Student: The target is an enterococcal protein of the ArsC/Spx/MgsR family, possibly just one domain of it. Where does the antibody Fv sit?

Tutor: On a largely helical surface rich in aromatic side chains, bordered by loops. Every structure and binding effect we discuss is predicted by computation, not measured.

Student: The target sequence is: MLTVYSSQNCTSSIKTKRWLEKNNVDFIEKSIAPQSMKSKDIKLLLRMIEDGPSELLNIYYKNIYCEFINHLNINELKFFLNDKPYVIQTPILVDEFRIVTGYNEFELLRFLPKRIERFDLASI

The starting antibody is: VH: EVQLVESGGGLVKPGGSLKLSCTASGFTFSKYDMSWVRQTPEKRLEWVAFITFDGGYKYYPDTVKGRFTISRDNAENTLYLQMSSLKSEDTAIYYCAREYAPSIDYWGLGTTLTVSS VL: DIQMTQSPSSLSASLGGRVTITCKASQDIFRFLAWYQHKPGKGPRLLIHYASKLQPGIPSRFSGSGSGRDYSFSISNLEPEDVATYYCLQSVASKSFGAGTKLELK

Backbone model:
Amino acid sequence: MLTVYSSQNCTSSIKTKRWLEKNNVDFIEKSIAPQSMKSKDIKLLLRMIEDGPSELLNIYYKNIYCEFINHLNINELKFFLNDKPYVIQTPILVDEFRIVTGYNEFELLRFLPKRIERFDLASI
Amino acid sequence: EVQLVESGGGLVKPGGSLKLSCTASGFTFSKYDMSWVRQTPEKRLEWVAFITFDGGYKYYPDTVKGRFTISRDNAENTLYLQMSSLKSEDTAIYYCAREYAPSIDYWGLGTTLTVSS
Amino acid sequence: DIQMTQSPSSLSASLGGRVTITCKASQDIFRFLAWYQHKPGKGPRLLIHYASKLQPGIPSRFSGSGSGRDYSFSISNLEPEDVATYYCLQSVASKSFGAGTKLELK
């Protein structure tokens, strides 16, 4: 089941949700706001990323916090992200197989049914 | 050169309201997060409001939450602080501050708010 | 919240001398510490960021060091223009400032 972490007034989050709805992709939405992230959210996201929690940050804050954030334990990370939710690159799309951050129509195709998805790309 | 110019300070009675402005020049205002920091009469510095470059996120410490509202107009290169339900403890010099994470790199000259009977 | 304990609260020193100001954080701040100079009638001025990195245009007689919870700021070859109040700032969790150190010349 696809989960979409989104933030209020984020253009990329809005575009992503509209794209998913237009393409009939079911998803659960979770809002990113101060104090909104639970330990289970952090654990899910950490399981899906390869190079540490800095992958969750937008590029501006990644350049600043990368070394710091990658050395936090899970409780410290939860505290940091809940204190500074604006550093997170939204939207975050995650299912059992993959994680995608930000609005990227090419990457979003990965969430469509597999055979139809490839046919549609070849037709364009 | 980076310039931040605050205005709108003055004398206000407890319970009153006041709106501060900060005009930015010398940089692309819409690319920077911004803050308000105040200096109390005891010379302490306190971070009192934060807004992201696009206005999408705002933060306030508990001391002012619910009473202060930060906002920005990127077309006018202006930062605002709307203050209401003012208390004597809010008496301070208020500085407009440019965020260059992780720190503040430029401050304005400040504008003085006095809350007194 | 992270508390910053800045010492001393005031200093008096001679021209050409050296002073050191310290800030101790209530927990590790991972070198996310800045030092500011504040003169009356002006806005604070960033001198040092990330504990030890000097801002462009700041004289090399200003220096900073430290890690973990313990940080130091020094001015060598004191000049009359260095009369000011100095503050540290942590920015790892929200923002909190030290209480300030007022520097005067003898």

Tutor: Numbering runs sequentially along each chain. H: and L: mark the antibody's heavy and light chains; unprefixed residues are the target's. Each design is compared with the template, the best so far.

Student: What comes of isoleucine in place of H:Tyr59, phenylalanine in place of L:Val92 and glycine in place of L:Ala93?

Tutor: This design ranks higher and becomes the template. In CDR-H2, H:Ile59 packs against Pro34 and Tyr86, where tyrosine had no steady contact. In CDR-L3, valine only grazed the target, whereas L:Phe92 meets Phe68, Phe79 and Phe80, and its backbone hydrogen-bonds to Lys84. L:Gly93 gives up most of alanine's contact with Phe79. The added hydrophobic packing probably helps, though no single substitution can take credit.

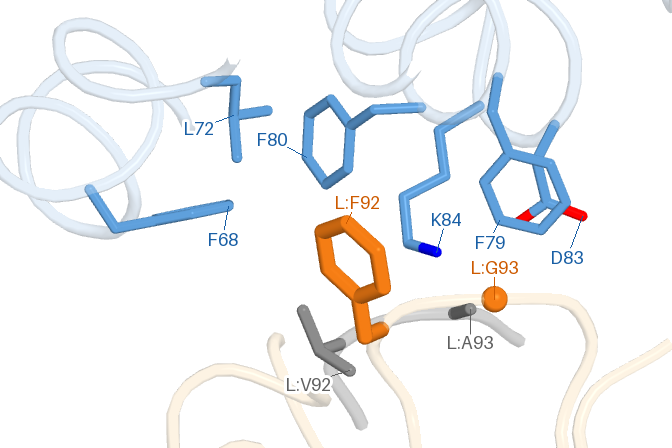
Phenylalanine in place of L:Val92 and glycine in place of L:Ala93 near Phe68, Phe79 and Phe80, with old side chains gray, new ones orange and target residues blue. The close-ups each come from a single predicted structure, whose polar contacts are dashed; the discussion ignores those that don't recur across predictions.

Student: And valine in place of L:Phe92, with threonine in place of L:Ser94?

Tutor: The pair is inferior by the score. Threonine preserves serine's hydrogen bonds to Asp83, but valine loses Phe79 and Phe80, keeping Phe68. That lost coverage is the likelier cause.

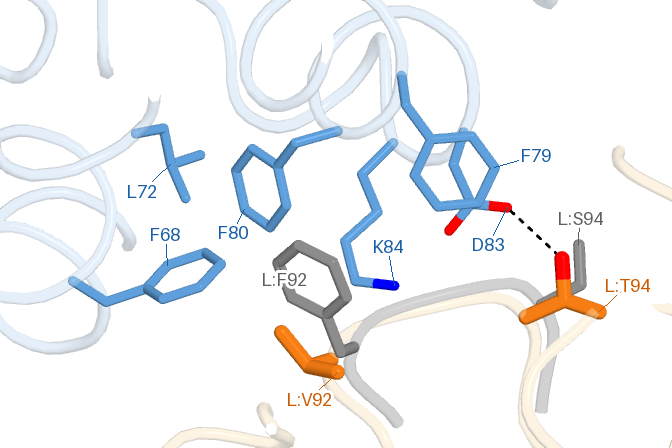
Valine in place of L:Phe92 and threonine in place of L:Ser94, with Phe79, Phe80 and Asp83.

Student: What about aspartate in place of L:Phe92 and tryptophan in place of L:Gly93?

Tutor: It ranks lower. The pose shifts, and aspartate lies beside the similarly charged Asp83 instead of among the phenylalanines. Tryptophan reaches Pro34, which glycine did not, but L:Ser91 and L:Ser94 lose backbone hydrogen bonds. Repulsion and added bulk could both contribute.

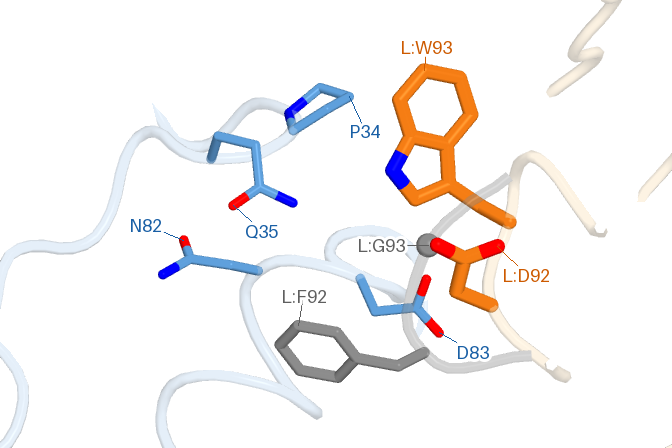
Aspartate in place of L:Phe92 and tryptophan in place of L:Gly93 near Pro34 and Asp83, with the old binder laid onto the new pose.

Student: How about leucine in place of H:Gly56, isoleucine in place of H:Ala101 and isoleucine in place of L:Phe92?

Tutor: By the score, that is inferior. H:Leu56 gains packing and a backbone hydrogen bond with Asn9, while H:Ile101, in CDR-H3, only brushes the target, as alanine did. L:Ile92 loses Phe79 and the bond to Lys84, which may outweigh the gain.

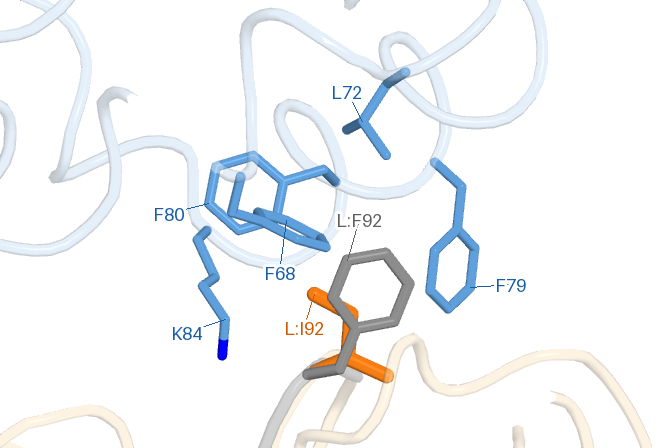
Isoleucine in place of L:Phe92, with Phe68, Phe79, Phe80 and Lys84.

Student: Suppose we take leucine in place of H:Phe50, glycine in place of H:Tyr57 and tyrosine in place of L:Phe32?

Tutor: The design ranks below the template. Leucine still touches Tyr86, but glycine forfeits the ring that lay against Ser7, Pro85 and Tyr86. In CDR-L1, L:Tyr32 keeps Phe68 and loses Tyr65. Thinner packing plausibly accounts for the drop.

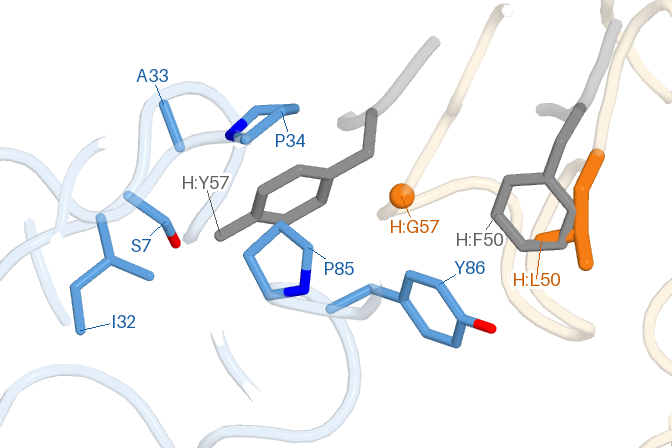
Glycine in place of H:Tyr57 and leucine in place of H:Phe50, with Ser7, Pro85 and Tyr86.

Student: What happens with valine in place of L:Phe30 and asparagine in place of L:Phe92?

Tutor: It ranks about level, so the template stays. L:Val30 trades Phe68 and Leu72 for Phe79. Asparagine loses Phe68 but retains Phe79, Phe80 and Lys84, and hydrogen-bonds to the backbone of Phe79 and Phe80. L:Tyr50 also gains a bond to Glu76. Well-placed neutral polar groups may therefore compensate for lost aromatic packing.

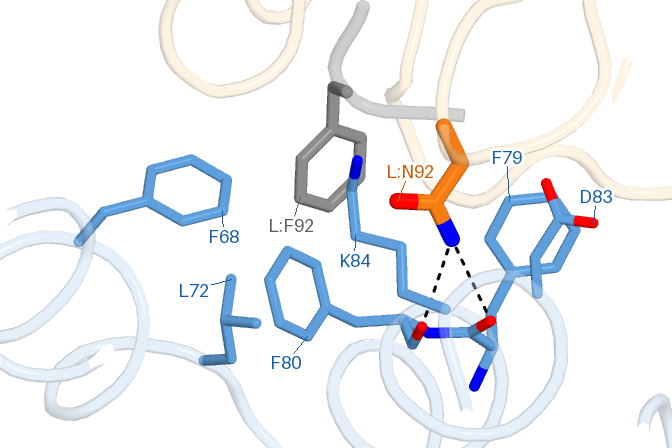
Asparagine in place of L:Phe92, with Phe79, Phe80, Asp83 and Lys84.

Student: And leucine in place of both L:Phe32 and L:Phe92?

Tutor: That one is inferior by the score. L:Leu32 still meets Tyr65 and Phe68, and L:Leu92 keeps the three phenylalanines and Lys84. With the same partners throughout, the contacts don't explain the result.

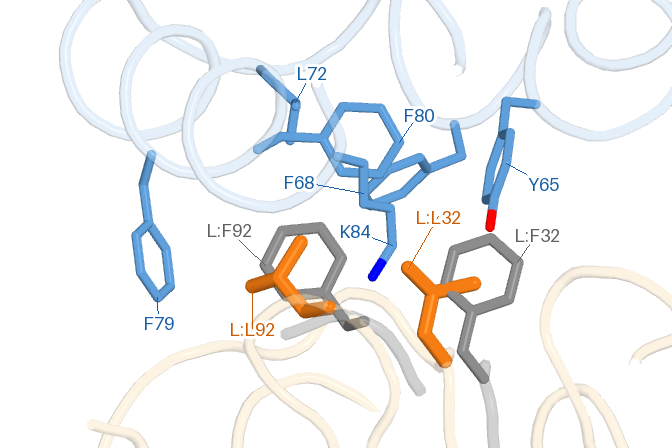
Leucine in place of L:Phe92 and L:Phe32, with Tyr65, Phe68, Phe79 and Phe80.

Student: What of glutamate in place of H:Phe50 and leucine in place of H:Asp54?

Tutor: It ranks far lower. Neither residue at H:54 makes steady contact, while glutamate replaces ring packing on Tyr86 with a hydrogen bond. Moving a charge out of water is costly, and that bond probably cannot repay it.

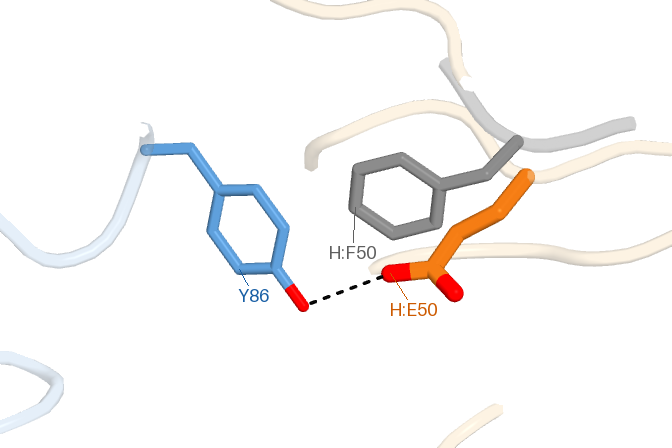
Glutamate in place of H:Phe50, with Tyr86.

Student: How does asparagine in place of H:Asp54 fare, with tryptophan in place of L:Phe30?

Tutor: Superior by the score, it becomes the template and both carry forward. Asparagine hydrogen-bonds with Asn9, where aspartate had no steady partner. Tryptophan's larger ring keeps Phe68, Leu72 and Glu76 and adds His71. The backbone of L:Gly93 also bonds to Lys84. Either substitution, or both, could be responsible.

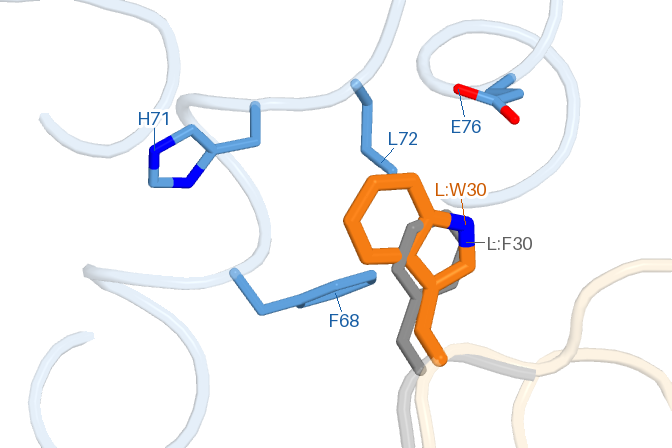
Tryptophan in place of L:Phe30, with Phe68, His71, Leu72 and Glu76.

Student: What about phenylalanine in place of both H:Ile59 and H:Tyr100?

Tutor: This ranks lower. H:Phe59 meets Pro34, Pro85 and Tyr86 just as isoleucine did, and H:100 still only skims Tyr60. The heavy chain gains contacts elsewhere, but the light chain loses some with His71, Phe79 and Phe80, perhaps the costlier side of the trade.

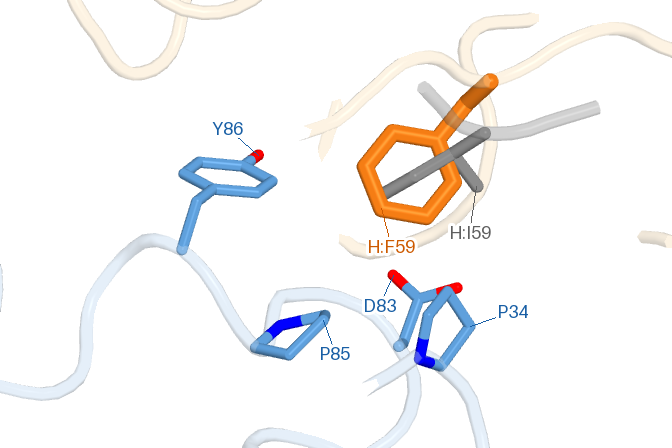
Phenylalanine in place of H:Ile59, with Pro34, Pro85 and Tyr86.

Student: And glycine in place of H:Phe50, with tyrosine in place of L:Phe32?

Tutor: The design is markedly inferior by the score. Glycine leaves nothing to pack against Tyr86, tyrosine again loses Tyr65, and H:Asn54 lets go of Asn9. New contacts with Tyr60 and Tyr61 do not compensate. Alongside the glutamate design, this suggests that H:50 needs hydrophobic bulk.

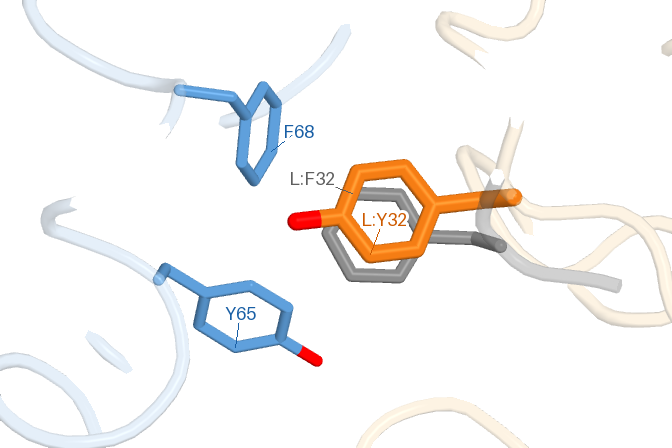
Tyrosine in place of L:Phe32, with Tyr65 and Phe68.

Student: What follows from glycine in place of H:Asp33 and proline in place of L:Gly93?

Tutor: A far lower rank. In CDR-H1, glycine cannot make aspartate's hydrogen bond to Tyr61. Proline, which constrains the backbone, loses the bond to Lys84, and packing on Tyr65, His71 and Phe79 slips elsewhere. Both chains lose a polar anchor, so either substitution may be to blame.

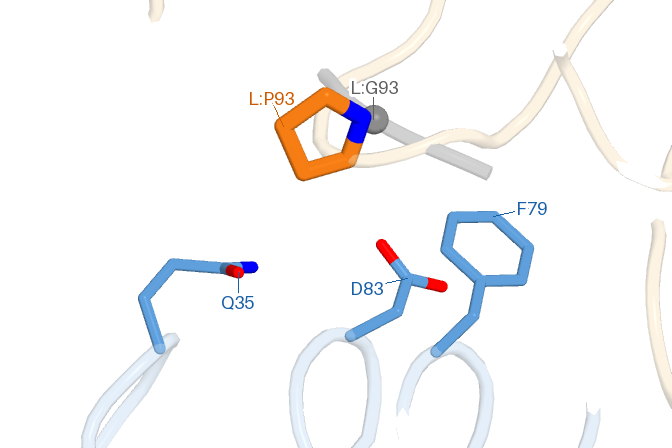
Proline in place of L:Gly93 near Gln35, Phe79 and Asp83, with the old binder laid onto the new pose.

Student: How about tyrosine in place of H:Asp33, glycine in place of H:Asn54 and serine in place of H:Ala101?

Tutor: By the score, it is greatly inferior. The old residues bonded to Tyr61, bonded to Asn9 and packed on Tyr61, respectively. No reliable pose emerges, so the new contacts are unknown. Disturbing both partners of Tyr61 is one possible cause.

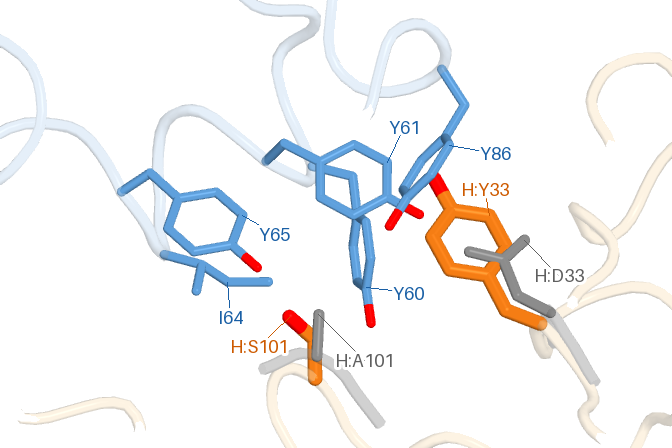
Serine in place of H:Ala101 and tyrosine in place of H:Asp33 near Tyr60, Tyr61 and Ile64, with the variant laid onto the earlier design's pose.

Student: What about tryptophan in place of H:Tyr57 and leucine in place of L:Phe32?

Tutor: That ranks higher, and both enter the template. Tryptophan keeps Ser7, Ile32, Pro85 and Tyr86 and adds Ala33; leucine holds Phe68 but loses Tyr65. L:Trp30 gains a hydrogen bond to Glu76, and L:Phe92 reaches Leu72. The broader ring coverage seems to outweigh losing H:Asn54's bonds to Asn9 and bringing L:Asp28 near the like-charged Glu76.

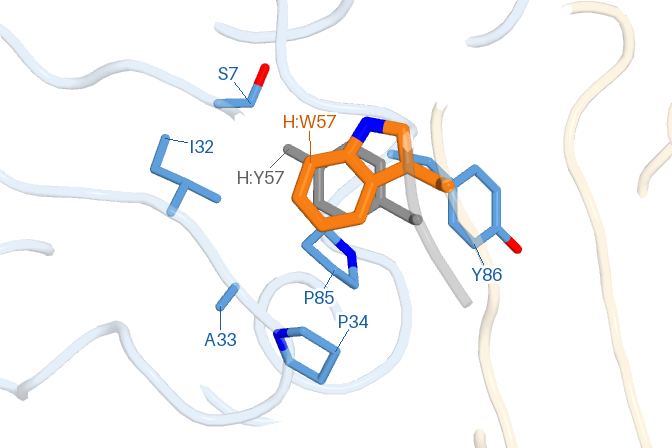
Tryptophan in place of H:Tyr57, with Ser7, Ile32, Ala33, Pro85 and Tyr86.

Student: And arginine in place of H:Gly56, with tyrosine in place of L:Ser91?

Tutor: The result is inferior by the score. Arginine bonds to the backbone of Asn9 and touches Cys10, where glycine made only glancing contact. Tyrosine keeps serine's backbone bond to Lys84. These contacts leave the decline unexplained.

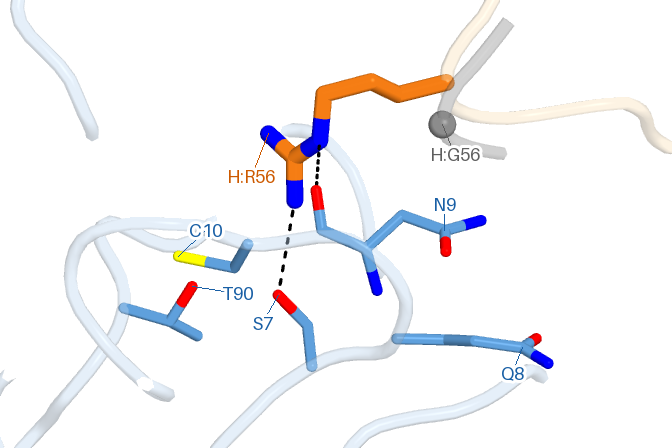
Arginine in place of H:Gly56, with Gln8, Asn9 and Cys10.

Student: What about tyrosine in place of both H:Trp57 and H:Ile59, with phenylalanine in place of L:Trp30?

Tutor: Restoring those starting residues ranks lower. H:Tyr57 picks up Pro34 but loses Ser7, Ile32 and Ala33. H:Tyr59 loses Pro85 and Tyr86, and L:Phe30 loses His71 and the hydrogen bond to Glu76. This supports the three replaced residues as a group.

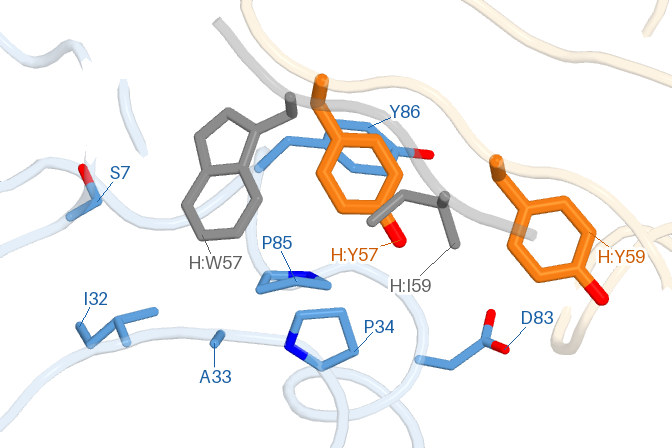
Tyrosine in place of H:Trp57 and H:Ile59, with Ser7, Ile32, Pro34, Pro85 and Tyr86.

Student: Which design is best overall?

Tutor: The template carrying H:Asn54, H:Trp57, H:Ile59, L:Trp30, L:Leu32, L:Phe92 and L:Gly93. It ranks far higher than the start, with a confidently predicted interface.

Its sequence is: VH: EVQLVESGGGLVKPGGSLKLSCTASGFTFSKYDMSWVRQTPEKRLEWVAFITFNGGWKIYPDTVKGRFTISRDNAENTLYLQMSSLKSEDTAIYYCAREYAPSIDYWGLGTTLTVSS VL: DIQMTQSPSSLSASLGGRVTITCKASQDIWRLLAWYQHKPGKGPRLLIHYASKLQPGIPSRFSGSGSGRDYSFSISNLEPEDVATYYCLQSFGSKSFGAGTKLELK

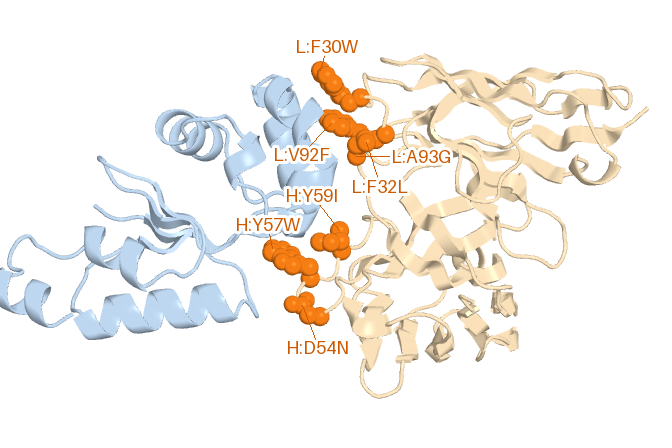
The final complex, with the target pale blue, the binder pale orange and side chains that differ from the start as orange spheres.

Student: So what does this target want from a binder?

Tutor: The predictions favor broad hydrophobic coverage of two patches, although substitutions always came in groups, leaving individual roles inferred. Around Pro85 and Tyr86, they favor phenylalanine at H:50, a large aromatic at H:57 and isoleucine at H:59. Across the helical patch from Phe68 to Phe80, they favor tryptophan at L:30 and phenylalanine at L:92, where asparagine is a possible alternative.

They also favor keeping the polar anchors: H:Asp33 to Tyr61, and the CDR-L3 backbone to Asp83 and Lys84. They disfavor glycine at H:50 or H:57, acidic residues at H:50 or L:92, tryptophan or proline at L:93, and bulky side chains at H:56, even when these add contacts.